# Exploring a minibinder interface with a DUF2147 protein

Target, a DUF2147 domain-containing protein from Alphaproteobacteria: MISANMIAAAVMLATPFPEARPLVPFEVDGDVGCHWTMHNKSEKWIRGGIGQGDEDPILDLVDHAFDGRGWAIDIPIEVSTGDPKRRLPAKGWASPDDKDSPGSLAFYMGPELRAMIGGATSVQIWSEGKPIFNANLAKTPSKAELDACVRPPTDPKDTDEE

Starting design, a 90-residue minibinder: YIDLLDVSVERSEEPDGVHFRLIIRDPDGKEYIVDFKQGEPVMERIDLNDDYYVVVKALGPDPNLAYVSLTVVNKKTGKKESALYFFRFR

Folding the sequences together gives this model.
């Protein structure tokens, strides 16, 4: 029996995403959101975003580890940020690879996930109990940083949900 | 370069369901339109100019959300930039 932590690290080496771009605002129909990216030099990204009024940001992982999945939804996954024994469930969706971009896997970060992922320096994705993705991150935005970018709406109160 | 693109989405209710219109405006003011129906994803490559093209991957996972992924590629260097936009309606 070999040290599981050392063997796991050697088998599923982390992909570095050392370059981070600052949070960038966007706007649609008066609603303001933010997105960010972290990238490996030429072709791989971890990116995310949140819209005004949304509570759950989306994290999107762009890497060849997700090639060949096509378009898929409701993919059960687990997420960890360094400790493989502390994993949180999520539902992901996949986008296909093409000649210019890898495939991707995205998921909503509910309150527990964003508490774990915010400010983290690594992320792991697990499917069916097996690690399928491992990354070292430059910096993920904290919840406070995301909240500062997407301030509460100034619109009149019109939350009359249908 | 990707930060210089103006990206927006319009939503419409049609007899056959909810539709989205993605509008990309380059720094020269030229518009590029990608239409897609909620639930029916689209992937397109748009030639912007001599220096850049963009790969668009878009999906409306529910009637009130348009998920848009852009990857801008510099044709001369191969350098890529990406961004993810979420357009919420309501």
């Amino acid at each position: 029996m070999i040290s599981a932590n050392m063997i796991a690290a050697a088998v599923m080496l982390a992909t570095p995403f050392p370059e981070a771009r600052p949070l960038v605002p966007f706007e649609v129909d008066g609603d303001v959101g933010c997105h960010w990216t972290m990238h490996n030099k030429s072709e791989k990204w971890i990116r995310g975003g949140i819209g005004q009024g949304d509570e759950d940001p989306i994290l999107d992982l762009v890497d060849h580890a997700f090639d060949g999945r096509g378009w898929a939804i409701d993919i059960p996954i687990e997420v960890s940020t360094g400790d493989p024994k502390r994993r949180l469930p999520a539902k992901g969706w996949a986008s296909p690879d093409d000649k210019d971009s890898p495939g991707s896997l995205a998921f909503y970060m509910g309150p527990e996930l964003r508490a774990m992922i915010g400010g983290a320096t690594s992320v792991q994705i697990w499917s069916e109990g097996k690690p399928i993705f491992n990354a070292n991150l430059a910096k993920t935005p904290s919840k406070a940083e995301l909240d500062a970018c997407v301030r509460p709406p100034t619109d009149p109160k019109d939350t009359d949900e249908e | 370069y990707i930060d210089l693109l103006d990206v927006s989405v319009e939503r419409s209710e049609e007899p056959d369901g909810v539709h989205f219109r993605l509008i990309i405006r380059d720094p020269d003011g030229k518009e590029y339109i990608v239409d897609f129906k909620q639930g029916e994803p689209v992937m397109e490559r748009i030639d912007l100019n001599d220096d850049y093209y963009v790969v668009v991957k878009a999906l409306g996972p529910d009637p009130n959300l348009a998920y848009v992924s852009l990857t801008v590629v510099n044709k001369k260097t191969g350098k890529k930039e990406s961004a993810l936009y979420f357009f919420r309606f309501r």

The target's site combines strands bearing Trp45, Arg47, Ile58, Asp60 and Trp93 with loops bearing Trp71 and an acidic stretch around Asp98 and Asp100. All structures and binding effects here come from computation, not experiment.

Every mutation is in the binder, and each trial is compared with the running best, initially the starting design.

## Trial 1

Q: Leu65 grazes target Tyr108. What does Leu65Phe do?

A: It is predicted to be neutral and is not kept. The ring packs against target Ile58 and Trp93 without evident benefit.

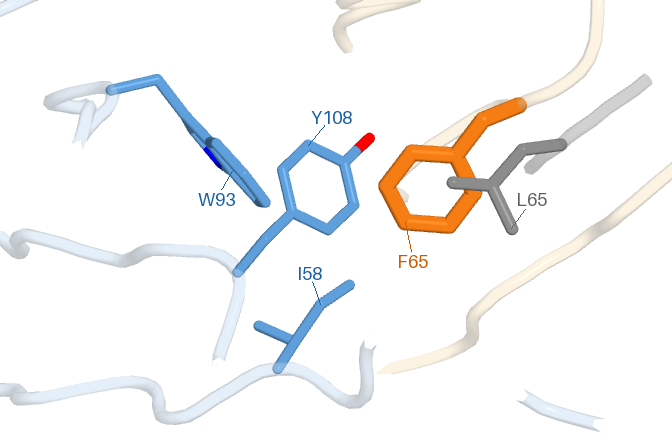
Leu65Phe near target Ile58, Trp93 and Tyr108, with the old side chain gray, the new one orange and target residues blue. Only one of the repeated predictions is pictured each time, with dashes for its possible hydrogen bonds; only those that persist from model to model count as bonds in the text.

## Trial 2

Q: Arg45 and Ala83 only brush target Asp100 and Arg47, respectively. What follows from Arg45Lys with Ala83Leu?

A: Predicted affinity hardly moves, and neither is retained. Lys45 finds no steady partner, and Leu83 remains marginal.

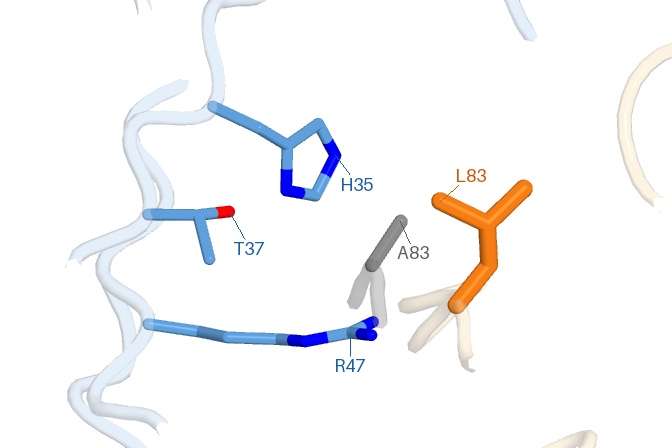
Ala83Leu near target His35, Thr37 and Arg47.

## Trial 3

Q: Met43 rests on target Pro96 and Asp98, while Ser69 hydrogen-bonds to target Arg47. How do Met43Glu and Ser69Asp fare?

A: The pair is predicted to destabilize the complex and is dropped. No reliable binding arrangement emerges. Glu43 might be repelled by the acidic loop, but either mutation could be responsible.

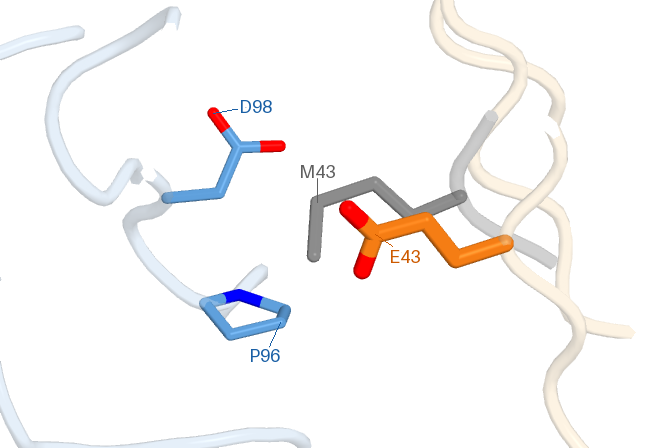
Met43Glu near target Pro96 and Asp98.

## Trial 4

Q: Strand residue Glu81 has no steady partner, and loop residue Phe89 skims target Asp29. Do Glu81Met and Phe89Arg matter?

A: The modelled interface is about as good as before, so both are set aside. Neither new side chain engages the target consistently.

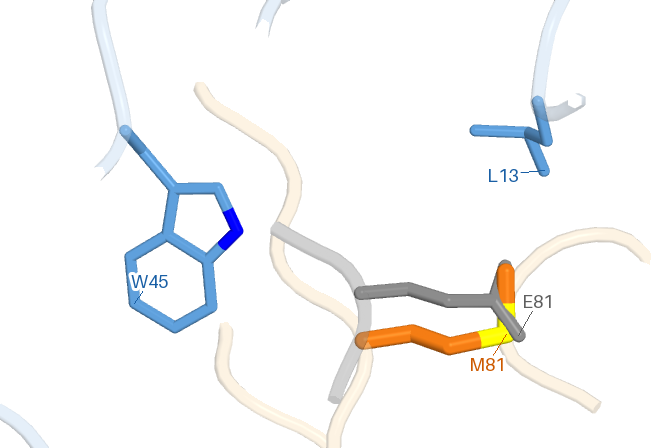
Glu81Met near target Leu13 and Trp45.

## Trial 5

Q: On neighboring strands, Ser69 hydrogen-bonds to target Arg47, and Ser82 hydrogen-bonds to and packs against target Trp45. What about Ser69Glu with Ser82Gln?

A: Predicted affinity rises, making this the running best. Glu69 forms a salt bridge with Arg47, Gln82 packs on Trp45, and binder Lys57 gains a salt bridge to target Asp98. Better charge pairing may help, though neither mutation can be credited alone.

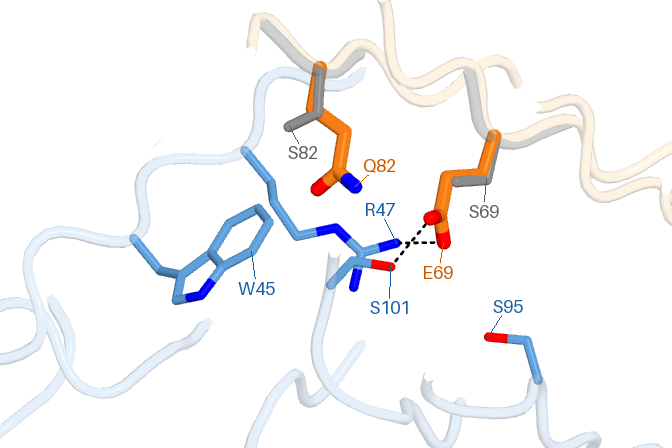
Ser82Gln and Ser69Glu near target Trp45, Arg47, Ser95 and Ser101, with the earlier binder superimposed on the variant's pose.

## Trial 6

Q: Leu59 nestles against target Trp71, Ile73 and Trp93, while Phe87 now lacks a steady contact. What comes of Leu59Lys and Phe87Ile?

A: They are predicted to be strongly deleterious and are discarded. The model cannot place the binder confidently. Putting a charge into that hydrophobic patch is a plausible cause.

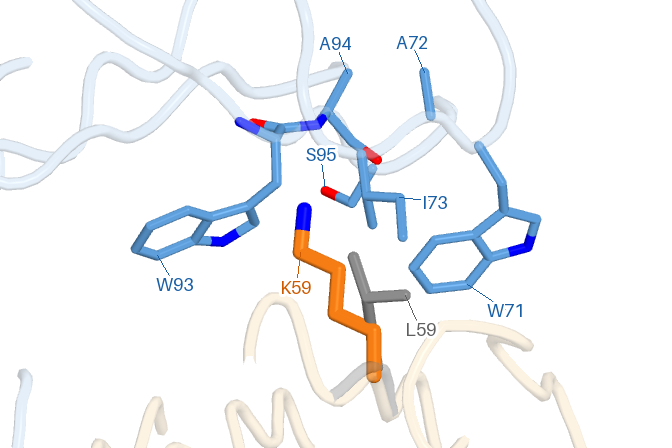
Leu59Lys near target Trp71, Ile73 and Trp93, with the variant superimposed on the earlier pose.

## Trial 7

Q: Ala83 has no steady partner, and its strand neighbor Leu84 packs on target Arg47 and Asp60. What is the effect of Ala83Thr with Leu84Ala?

A: The modelled interface improves, and both are carried forward. Thr83 grazes Arg47, Ala84 still packs against it, and binder Gln82 gains a backbone hydrogen bond to it. A smaller residue at 84 may let the strands approach, although the pair is tested only together.

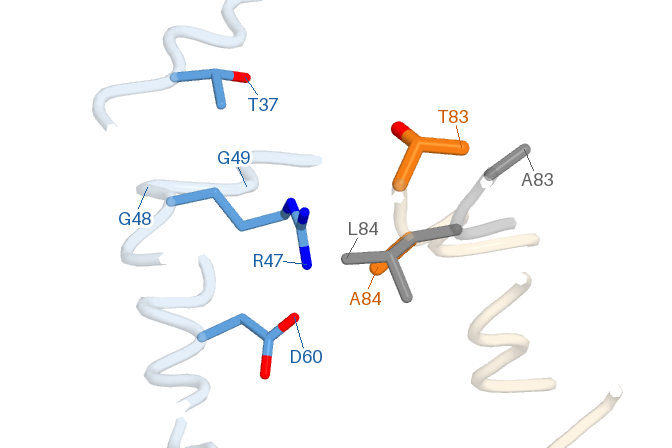
Leu84Ala and Ala83Thr near target Thr37, Arg47 and Asp60.

## Trial 8

Q: Glu69 now only brushes target Val62, Ser95, Ser101 and Ser104. How does Glu69Phe compare?

A: Predicted affinity falls, so Glu69 stays. The ring packs on target Trp45, Val62 and Ser101, but binder Gln82 loses its hydrogen bonds to target Arg47. A rigid ring may disturb the neighboring strand's fit.

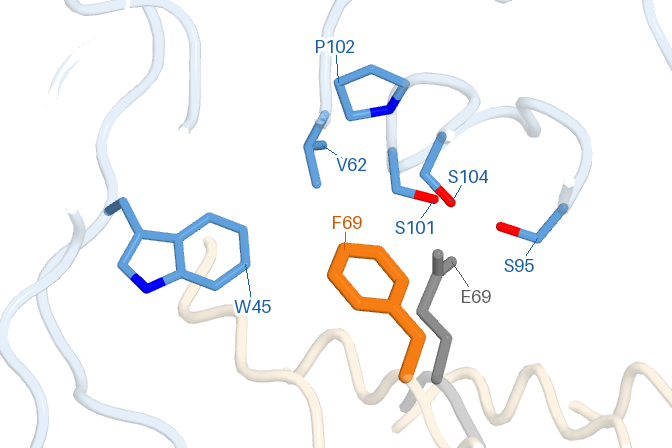
Glu69Phe near target Trp45, Val62 and Ser101.

## Trial 9

Q: Glu69 makes those same light contacts, and terminal Arg90 forms a salt bridge with target Asp54. What happens with Glu69Tyr and Arg90Lys?

A: The modelled interface deteriorates sharply, and the pair is dropped. Tyr69 packs on target Trp45, binder Gln82 again loses its bonds to target Arg47, and Lys90 has no steady partner. The lost salt bridge may compound the ring's cost.

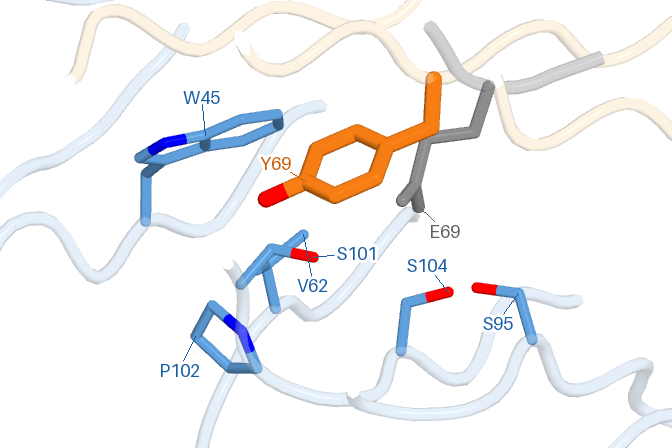
Glu69Tyr near target Trp45, Val62, Ser95 and Ser101.

## Trial 10

Q: Arg45 now pairs with target Asp100, close to target Lys99. Tyr67 packs on target Asp60 and Trp93 and hydrogen-bonds to Asp60 and Ser104. What do Arg45Lys and Tyr67Phe do?

A: They are predicted to be deleterious and are not kept. Phe67 preserves the packing but lacks the hydrogen-bonding hydroxyl, while Lys45 loses the salt bridge and stays near the like-charged Lys99. Either loss could matter.

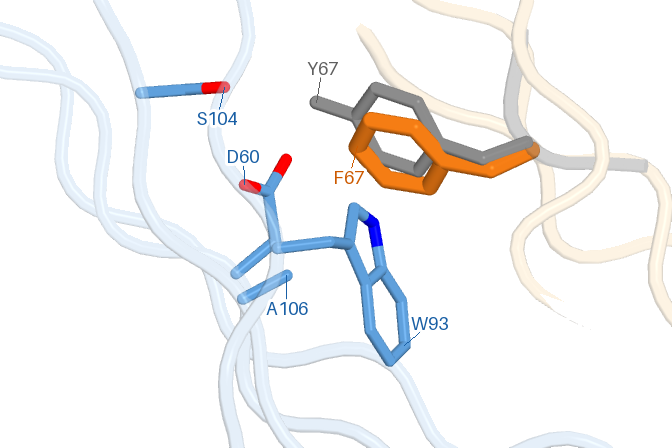
Tyr67Phe near target Asp60, Trp93, Ser104 and Ala106.

## Trial 11

Q: His19, on the second strand, makes no steady target contact. What does His19Tyr change?

A: Predicted affinity is essentially unchanged, and His19 remains. Tyrosine likewise finds no partner, probably because it lies away from the site.

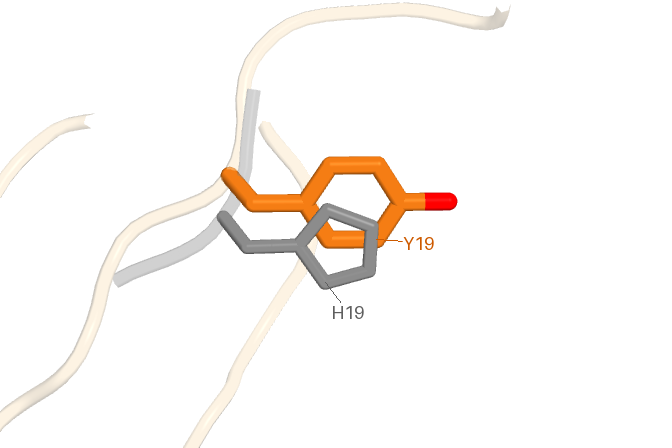
His19Tyr, with no target residue close enough to draw.

## Trial 12

Q: Leu59 packs on target Trp71, Ile73 and Trp93, and Ala84 on target Arg47. How do Leu59Tyr and Ala84Ser fare?

A: They are predicted to destabilize the complex greatly and are discarded. Tyr59 keeps the same partners and Ser84 adds a hydrogen bond to Arg47, but binder Tyr67 stops packing on Trp93. Crowding by the new ring is possible, though the contacts do not explain so large a drop.

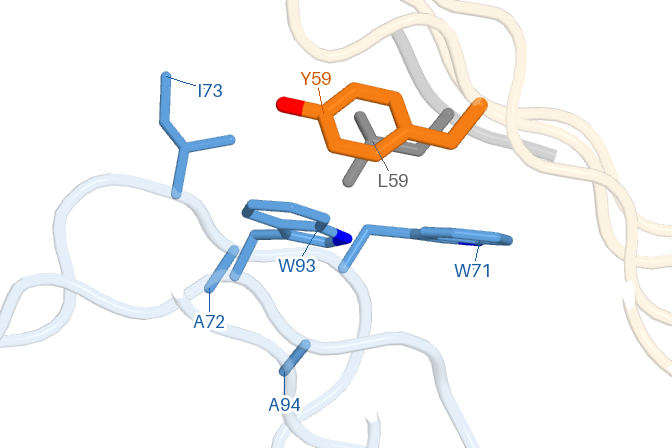
Leu59Tyr near target Trp71, Ile73 and Trp93.

## Trial 13

Q: Glu69 still only skims target Val62, Ser95, Ser101 and Ser104. What does reversing its charge with Glu69Arg do?

A: It is predicted to stabilize the complex and joins the running best. Arg69 hydrogen-bonds to target Ser95 and the Pro102 backbone and packs on Ser104. Binder Gln82 loses its bonds to target Arg47, but Thr83 gains one. Arginine's flexible reach and hydrogen-bond donors probably suit this oxygen-rich pocket better than glutamate or a ring.

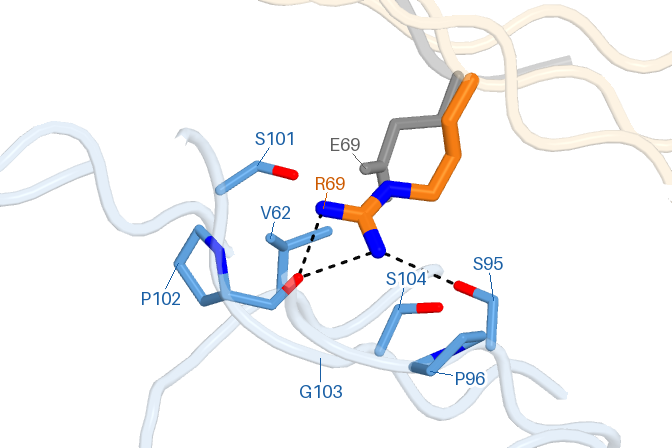
Glu69Arg near target Ser95, Pro102 and Ser104.

## Trial 14

Q: Tyr53 packs on and hydrogen-bonds to target Asp100, while Leu59 sits against target Trp71, Ile73 and Trp93. What follows from Tyr53Ile with Leu59Phe?

A: Predicted affinity falls steeply, and neither is retained. Ile53 has no steady contact, and Phe59 no longer packs on Trp93. A weaker hold on both patches may be responsible.

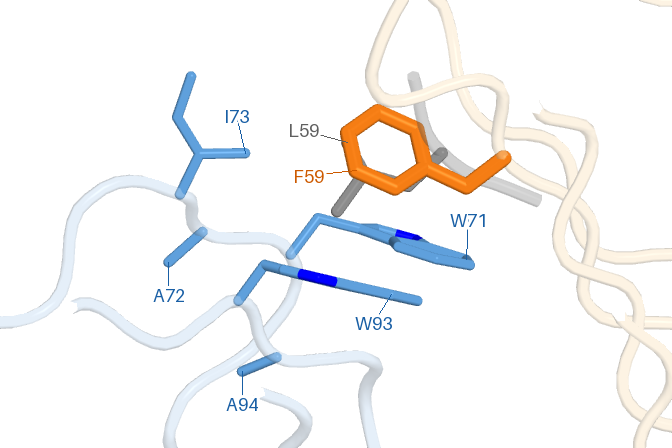
Leu59Phe near target Trp71, Ile73 and Trp93.

## Trial 15

Q: Arg69 engages target Ser95, Pro102 and Ser104, and Ala84 now makes a backbone hydrogen bond to target Arg47. What about Arg69Glu with Ala84Gly?

A: The pair is predicted to be highly deleterious and is dropped. Glu69 keeps only the Ser95 bond, and Gly84 loses the backbone bond. Undoing trial 13 probably explains part of this, and glycine may also loosen the strand.

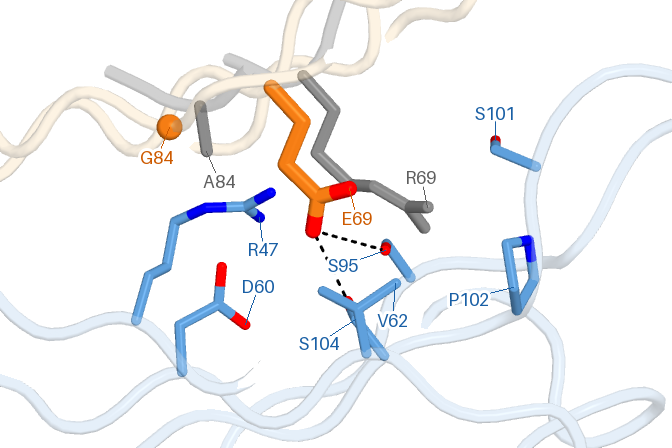
Arg69Glu and Ala84Gly near target Arg47, Ser95, Pro102 and Ser104.

## Trial 16

Q: Tyr67 contacts target Asp60, Trp93 and Ser104, while Phe86 covers target Gly49, Ile58 and Asp60. What comes of Tyr67Gln and Phe86Ile?

A: The modelled interface deteriorates markedly, so both rings stay. Gln67 hydrogen-bonds to Asp60 and Trp93, but Ile86 reaches only Ile58. The smaller side chains probably cover this surface less well.

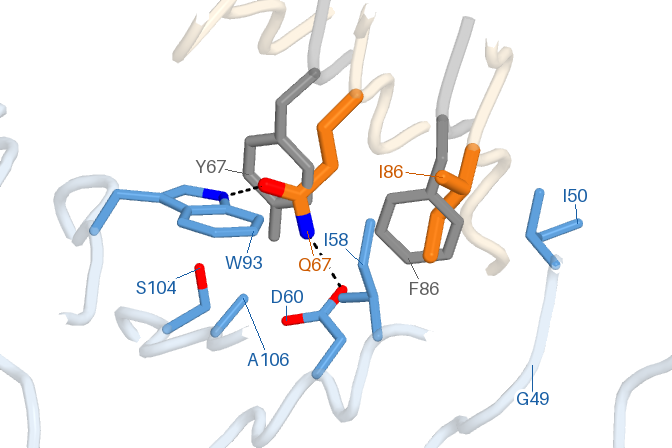
Phe86Ile and Tyr67Gln near target Gly49, Ile58, Asp60 and Trp93.

## Trial 17

Q: Val55 grazes target Asp98 and Asp100. Lys57 packs on target Trp71, forms a salt bridge with Asp98, and hydrogen-bonds to Ser101 and the Pro96 backbone. What do Val55Arg and Lys57Leu do?

A: Predicted affinity falls a long way, and the running best stands. Arg55 forms salt bridges with both aspartates, while Leu57 merely packs on Trp71 and Pro96. The new bridges apparently cannot replace lysine's polar network, though neither mutation is tested alone.

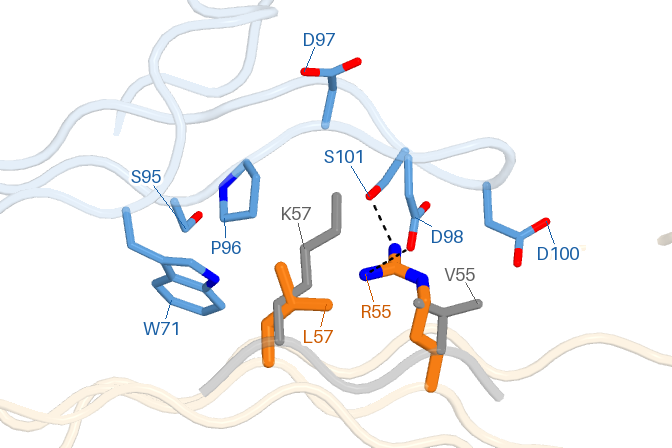
Lys57Leu and Val55Arg near target Trp71, Pro96, Asp98 and Asp100.

## What the target wants

The best design overall comes from trial 13: YIDLLDVSVERSEEPDGVHFRLIIRDPDGKEYIVDFKQGEPVMERIDLNDDYYVVVKALGPDPNLAYVRLTVVNKKTGKKEQTAYFFRFR

It carries Ser69Arg, Ser82Gln, Ala83Thr and Leu84Ala. Its interface is modelled confidently, and its predicted affinity is far above that of the starting design.

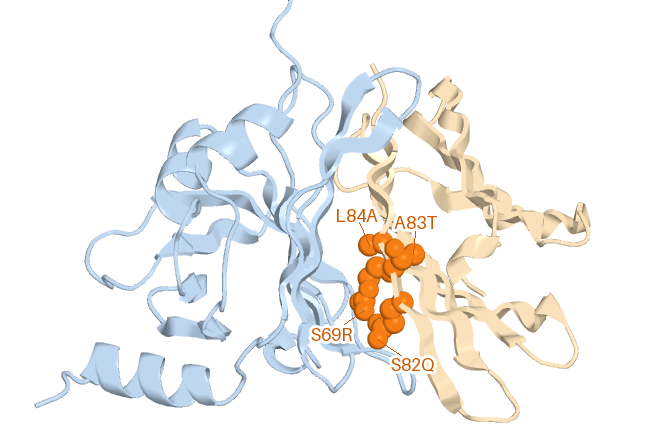
The final complex, with the target pale blue, the binder pale orange and the side chains that differ from the start as orange spheres.

The predictions favor a binder sheet that combines fitted hydrophobic packing with well-placed hydrogen bonds, although many preferences rest on paired mutations. Leu59 suits the patch of target Trp71, Ile73 and Trp93. Binder Tyr67 and Phe86 supply rings around target Asp60, with the tyrosine hydroxyl adding hydrogen bonds.

Facing the target's loop from Pro96 to Pro102, the predictions favor hydrogen-bond donors, mostly positively charged: Arg45, Tyr53, Lys57, Lys80 and, with the most direct evidence, Arg69. Binder Arg88 and Arg90 pair with target Glu55 and Asp54. Along target Trp45 and Arg47, the favored run is Gln82, Thr83 and a small Ala84.

The predictions argue against rings at binder position 69, lysine or rings at 59, glycine at 84, and stripping polar groups from 53, 57 or 67. Extra contacts alone do not ensure higher predicted affinity, especially when they come at the expense of existing ones.